Researcher: The target is baculoviral IAP repeat-containing protein 3 from Elysia, possibly just one domain of it. Its sequence is MASYESRLATFSHWPLDNIISREEVAQAGFFYTGDSDCTRCYCCGGGVRNWKREDNAWLEHARWFPCCALVQSTLSEELVDVVREMRKNNQKITTDSVNHELTRTQAKQNKDDQMDEMDTSRD

The starting design is an 88-residue minibinder: GLSMEEIKKKLIEIVNLFPNDDRIFPGPLPKYSKNYKKELIKLIENIESEEILKKYVEGIRNFAYSLDDEEIRKKFKELYKEYLKYIQ

Here is the predicted structure of the unmutated complex.
Amino acid sequence: MASYESRLATFSHWPLDNIISREEVAQAGFFYTGDSDCTRCYCCGGGVRNWKREDNAWLEHARWFPCCALVQSTLSEELVDVVREMRKNNQKITTDSVNHELTRTQAKQNKDDQMDEMDTSRD
Amino acid sequence: GLSMEEIKKKLIEIVNLFPNDDRIFPGPLPKYSKNYKKELIKLIENIESEEILKKYVEGIRNFAYSLDDEEIRKKFKELYKEYLKYIQ
Repeated sequence: MASYESRLATFSHWPLDNIISREEVAQAGFFYTGDSDCTRCYCCGGGVRNWKREDNAWLEHARWFPCCALVQSTLSEELVDVVREMRKNNQKITTDSVNHELTRTQAKQNKDDQMDEMDTSRD
Repeated sequence: GLSMEEIKKKLIEIVNLFPNDDRIFPGPLPKYSKNYKKELIKLIENIESEEILKKYVEGIRNFAYSLDDEEIRKKFKELYKEYLKYIQ
């Protein structure tokens, strides 16, 4: 199940094509168990079910199993850390909310860097 | 050293610490069930061979370590030390 094509092949009767695509779920390391909407990561063996329209498959993988070797080798340390913090704070984890948090963190870092430089180019 | 039954008891203690969230289920569980902890505990209680015990110890290890829960990892490391003694 380490290959995307092998994982995608397990989704022949995937019941949630109108909720979350089989390609997205397979791309995130999951294969379909054939039972309800239950999927399982080929790497850590962690199972995820009850997929929602707002879910991002990689973010769910990182949310529940941040120490999975596939997660650690595929997603940036910054992204995984943001997801961990958002989960600790009971924040909703979606593509939009994580991108907002990443932008906020980067904007704070950029503002701190600009405070170290004199802004002589205004006017 | 611990007996098989004592190792199974310690596994069950760790399973009881697993999340109650109904969106996830552990690697060694063959099929999701509504109360996955109860089903997993029942399966562990019925283990009678060292071959099957190894499957569950290693499967629970992978799941437990993926969760990023320090208490669960600490308890599993202690159990795994006893398990290694048991198979020697």

Where does it sit?

Modeller: A binder loop runs along the target's strand at Gly47 and Val48 and on to Arg49, near its acidic Asp55 and Glu60 and aromatic Trp64 and Phe65. The binder's third helix lies against target Cys44 and Phe65 through Cys68. All structures and changes in binding here are computed, not measured.

Researcher: The first substitution is R23I. The binder's Arg23 forms salt bridges with target Asp55 and Glu60, hydrogen bonds to the Arg49 and Asn50 backbone, and rests on Trp64. Which direction does binding move?

Modeller: Downward, in the prediction. Isoleucine keeps the backbone bond to Arg49 and the Trp64 contact, but loses the salt bridges and the Asn50 bond. That acidic patch probably needs a positive partner.

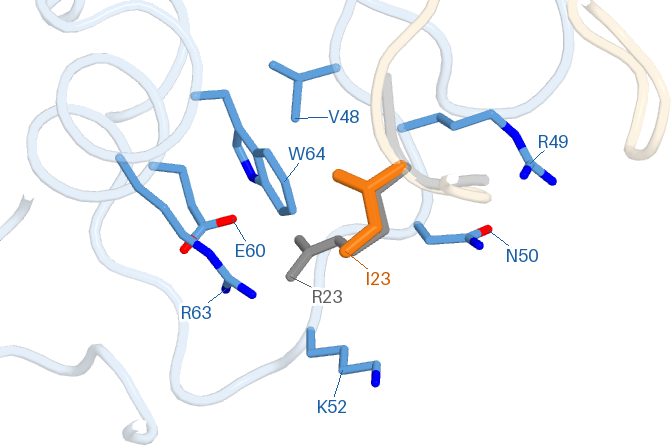
R23I near target Arg49, Glu60 and Trp64, with the old side chain gray, the new one orange and target residues blue. Here and below, any dashes link polar atoms that lie close in one sampled model; only those that persist from model to model count as bonds in the text.

Researcher: Phe63, in the binder's third helix, lies against target Gly46 and Phe65. Is F63W an upgrade?

Modeller: No, a predicted downgrade. Tryptophan still meets Phe65 but leaves Gly46, and backbone bonds to target Gly45 and Cys67 disappear elsewhere. The larger ring may nudge the binder out of position.

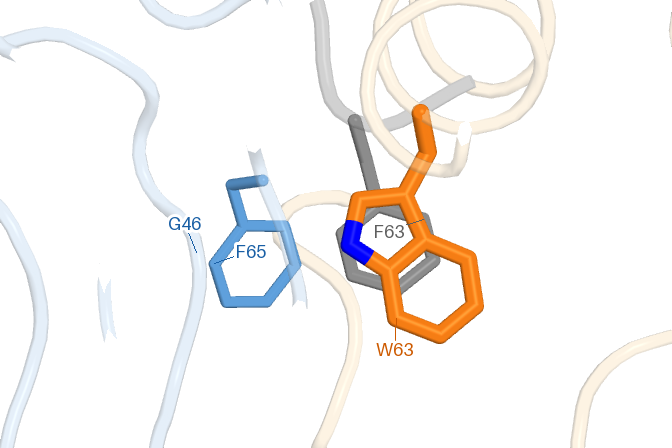
F63W beside target Gly46 and Phe65.

Researcher: Does F63L, replacing that same ring, disrupt association with the target?

Modeller: Yes, modelled association is disrupted. Leucine also keeps Phe65 and loses Gly46. Glycine leaves its backbone exposed, and phenylalanine's flat face seems to cover it better than either replacement.

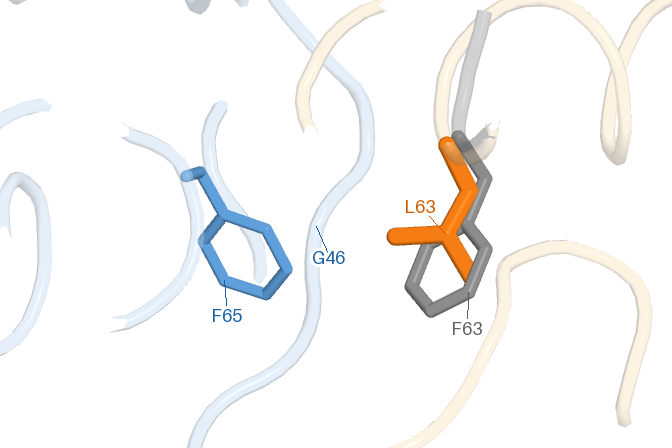
F63L beside target Gly46 and Phe65.

Researcher: R23H replaces the binder arginine that bridges to target Asp55 and Glu60. Does this variant show enhanced affinity over the baseline?

Modeller: No, predicted affinity is diminished. Like isoleucine, histidine holds only the Arg49 backbone and Trp64. It is polar, but probably too short and too seldom charged to engage the acids. The starting design remains the baseline.

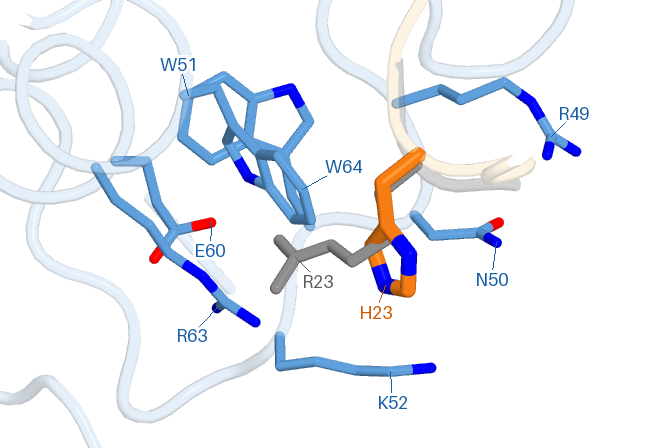
R23H near target Arg49, Asn50, Glu60 and Trp64.

Researcher: The backbone of the binder's Pro26 hydrogen bonds to target Arg40. Is the P26A variant predicted to be the better binder?

Modeller: Yes, predicted better, and it becomes the baseline. Alanine loses that bond and merely grazes target Gly45. However, binder Phe25 now reaches Arg49, while Asp22 and Tyr32 gain backbone bonds with target Asn50 and Asp35. Removing proline's rigid ring may let the loop settle, although Arg23 slips off Trp64.

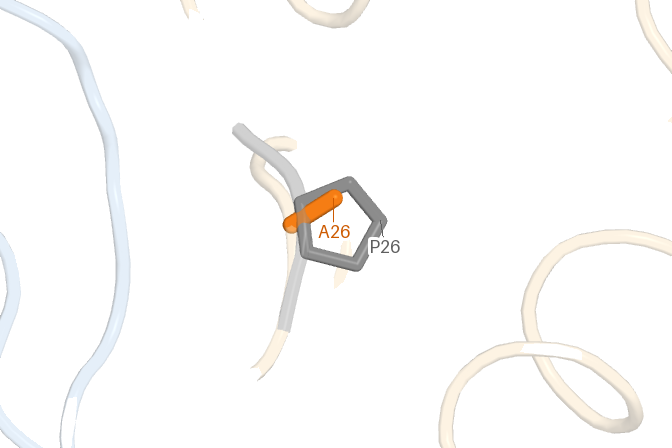
P26A, with no target residue close enough to be drawn.

Researcher: The binder's Tyr65, in the third helix, only brushes target Cys67. Tell me plainly whether Y65Q helps or harms binding.

Modeller: It is predicted to help, so it is carried forward. Glutamine makes just as little contact, which leaves the gain without a local explanation. Elsewhere, binder Arg23 regains Trp64 and adds a bond to the Arg49 backbone, and Phe25 reaches target Thr39, while a backbone bond to Gly45 is lost.

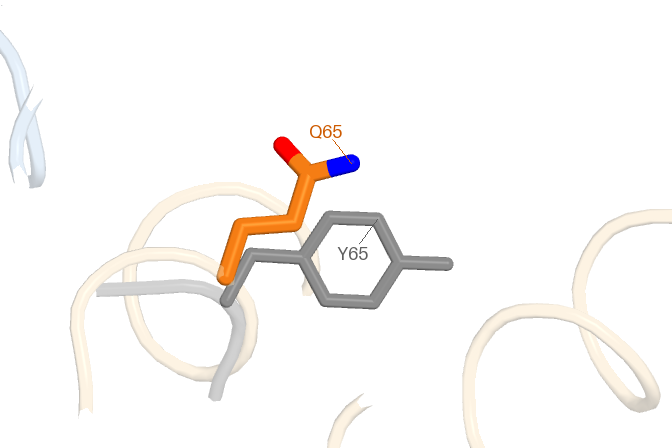
Y65Q, with no target residue near enough to show.

Researcher: The binder's Asp22 has backbone hydrogen bonds with target Arg49 and Asn50, and its Lys34 skims Arg49. Which way does binding move with D22N and K34M together?

Modeller: Nowhere; the prediction stays about flat and the baseline stands. Asn22 keeps the same bonds, and Met34 gains a backbone bond with Arg49, but binder Phe25 and Tyr32 shed some contacts. Gains and losses may cancel.

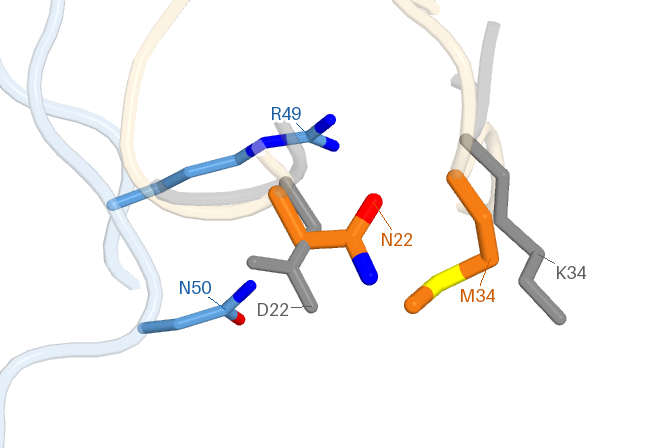
D22N and K34M beside target Arg49 and Asn50.

Researcher: In this baseline, binder Phe63 covers target Gly46 and Phe65 and shares a backbone bond with Cys44. Is F63L an upgrade here?

Modeller: No, a computed downgrade. Leucine loses the Cys44 bond and makes only glancing contact with the patch. With the same outcome in both backgrounds, phenylalanine's shape appears to matter beyond simply being hydrophobic.

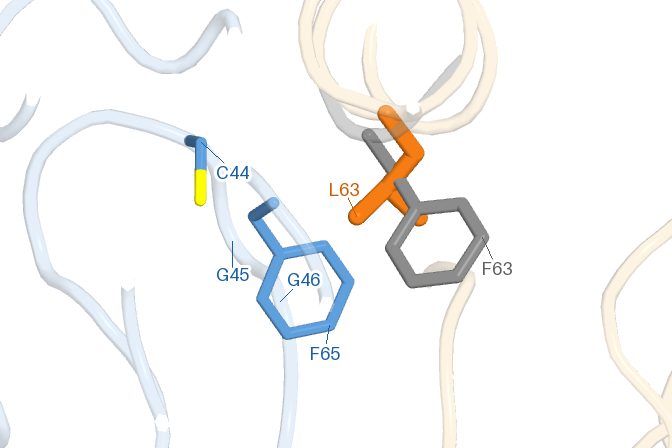
F63L near target Cys44, Gly45, Gly46 and Phe65.

Researcher: The binder's Asp21 leans on target Trp64, and its Gln65 grazes Cys67. Does combining D21R and Q65E disrupt association?

Modeller: Yes, severely, according to the prediction. Arg21 still meets Trp64 but brings positive charge close to target Arg87, while Glu65 remains peripheral. Binder Tyr32 also loses target Asp35 and Arg49. Charge repulsion is a plausible cause, though neither substitution appears alone.

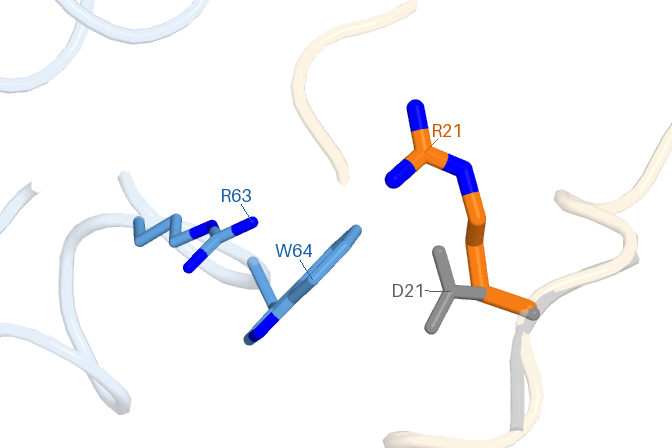
D21R near target Arg63 and Trp64.

Researcher: Next come R23K and I24N. Binder Arg23 pairs with the target's acids, while Ile24 nestles against Trp64 and Phe65 and has a backbone bond with Arg49. Is affinity enhanced over the baseline?

Modeller: No, it is predicted to be greatly diminished. Both new residues retain only Trp64, so the salt bridges, the Arg49 bonds and this loop's contact with Phe65 go. Polar asparagine may suit the aromatic patch poorly and unseat its neighbor, but this pair cannot apportion the blame.

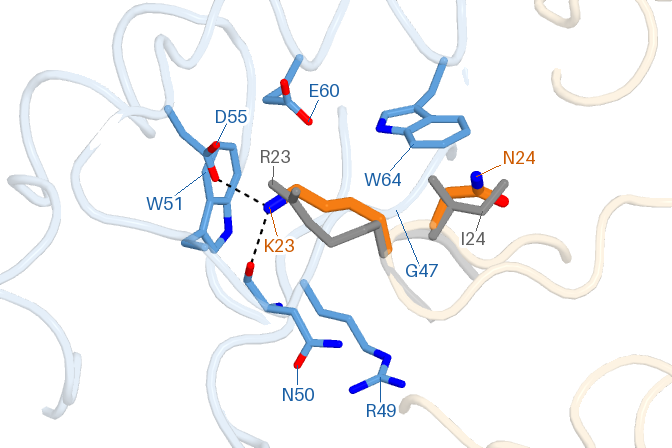
R23K and I24N near target Arg49, Asp55, Glu60 and Trp64.

Researcher: The binder's Ser66 sits among target Cys44, Phe65 and Cys68, with a backbone bond to Cys67. Is the S66K variant predicted to be the better binder?

Modeller: No, predicted far worse. The binder can no longer be placed reliably, so there are no new contacts to trust. A long, charged side chain probably has no room where serine fits.

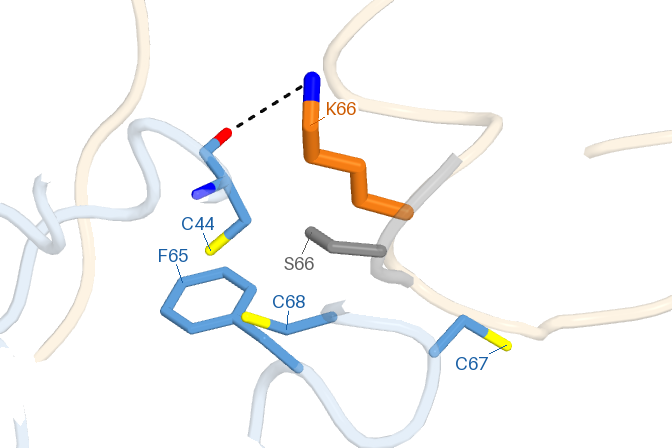
S66K with target Cys44, Phe65, Cys67 and Cys68.

Researcher: Now R23K comes with D68G. Binder Arg23 bridges to target Asp55 and Glu60, and binder Asp68 touches target Pro66 and forms a salt bridge with Arg84. Tell me plainly whether the pair helps or harms.

Modeller: It helps, by the prediction, and both substitutions enter the baseline. Lys23 keeps the Asp55 salt bridge and backbone contacts with Arg49 and Asn50, and lies against Glu60 and Trp64. Gly68 gives up its predecessor's contacts for a backbone bond with Arg84, perhaps helped by glycine's flexibility. Neither earns sole credit, but lysine can work here with Ile24 intact, which points suspicion at I24N in the earlier pair.

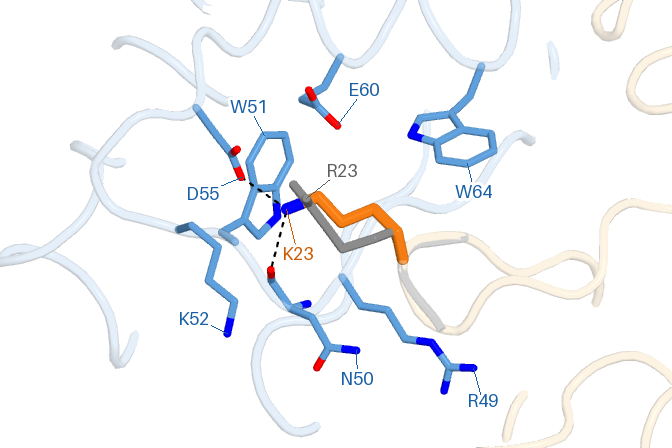
R23K near target Arg49, Asn50, Asp55, Glu60 and Trp64.

Researcher: The binder's Glu48 sits in a loop with no lasting target contact. Which direction does binding move with E48K?

Modeller: Nowhere; computed binding is about level, so the baseline stays. Lysine also remains clear of the target, which probably explains why reversing the charge matters so little.

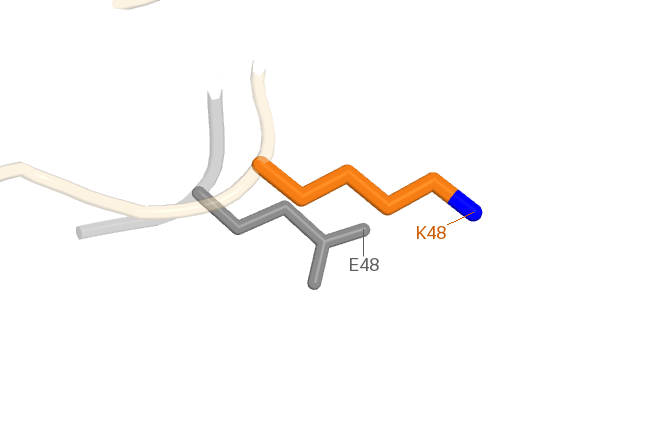
E48K, with no target residue close enough to be drawn.

Researcher: The binder's Gln65 has only that faint contact with target Cys67. Is Q65K an upgrade?

Modeller: No, more of a predicted sidegrade, and glutamine stays. Lysine brushes Cys67 in the same way. This edge position seems to accept either flexible polar side chain.

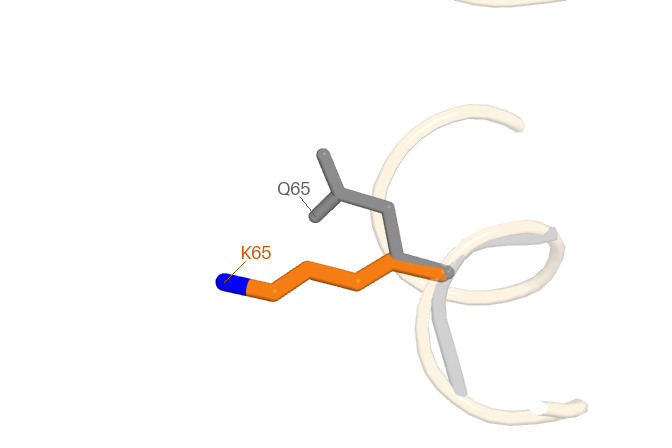
Q65K, with no target residue near enough to show.

Researcher: Binder Ile24 rests on target Trp64 and Phe65. Binder Phe25 spreads over target Cys38 through Arg40 and Gly47 through Arg49, sharing a backbone bond with Gly47. Does I24M with F25I disrupt association?

Modeller: Yes, modelled association is badly disrupted. Met24 keeps both aromatic partners, and Ile25 keeps the Gly47 bond but no longer reaches Thr39 or Arg40. Binder Lys23 also leaves Asn50 and Trp64. Despite new backbone bonds to Arg40 nearby, losing the broad ring looks costly, though methionine may share the blame.

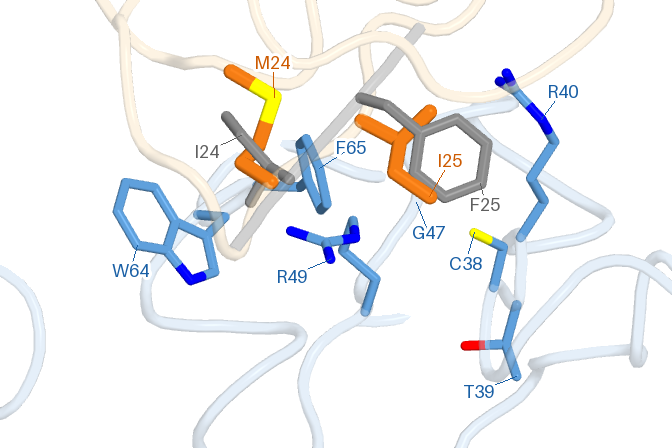
I24M and F25I near target Cys38, Thr39, Arg40, Trp64 and Phe65.

Researcher: Asn62, in the binder's third helix, touches target Cys44. Does the N62K variant show enhanced affinity?

Modeller: No, predicted affinity is comparable, and the substitution is not kept. Lysine maintains the Cys44 contact, which probably depends little on the side chain's tip.

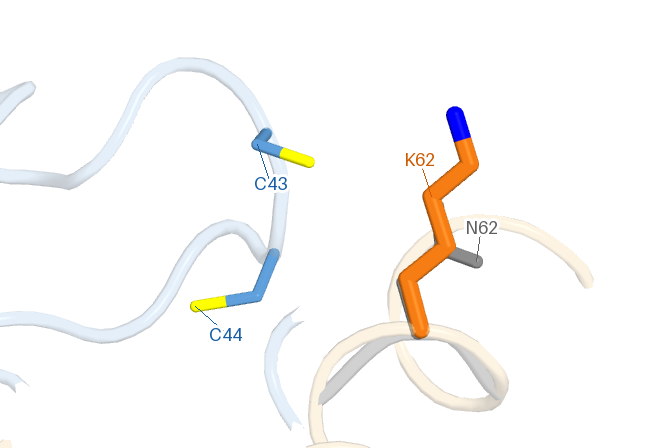
N62K beside target Cys43 and Cys44.

Researcher: Which design is best overall?

Modeller: The one carrying R23K, P26A, Y65Q and D68G. It is predicted to bind far better than the start, with a confidently modelled interface. Its sequence is GLSMEEIKKKLIEIVNLFPNDDKIFAGPLPKYSKNYKKELIKLIENIESEEILKKYVEGIRNFAQSLGDEEIRKKFKELYKEYLKYIQ

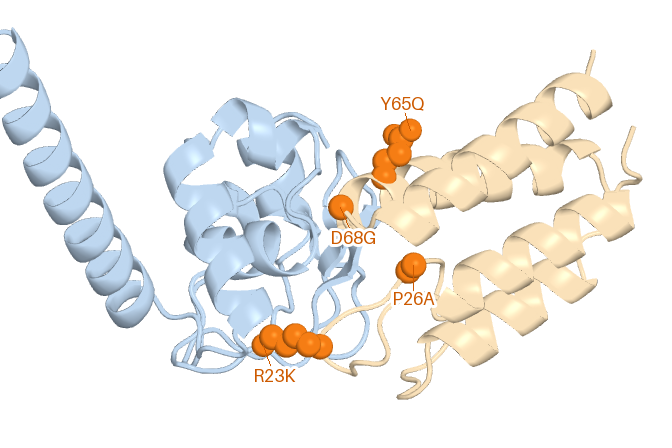
The final complex, with the target pale blue, the binder pale orange and side chains that differ from the start as orange spheres.

Researcher: What does this target want from a binder?

Modeller: The predictions favor a loop that hydrogen bonds to the target's backbone at Gly47 and Arg49. Binder position 23 needs a long, positive side chain, lysine or arginine, to reach target Asp55. Beside it, they favor hydrophobic isoleucine at 24 against target Trp64 and Phe65, and phenylalanine at 25 across the strands, although the evidence for both comes from paired substitutions. Alanine does better than proline at 26.

In the binder's third helix, they favor phenylalanine at 63 over target Gly46 and Phe65, small serine at 66, and glutamine or lysine rather than tyrosine at 65. Glycine just beyond, at 68, is supported only together with Lys23. Binder positions 48 and 62 tolerate lysine without a predicted gain.

The things to avoid are shorter, uncharged residues at binder position 23, leucine or tryptophan at 63, a long, charged residue at 66 and, more tentatively, positive charge at 21, near the target's Arg87.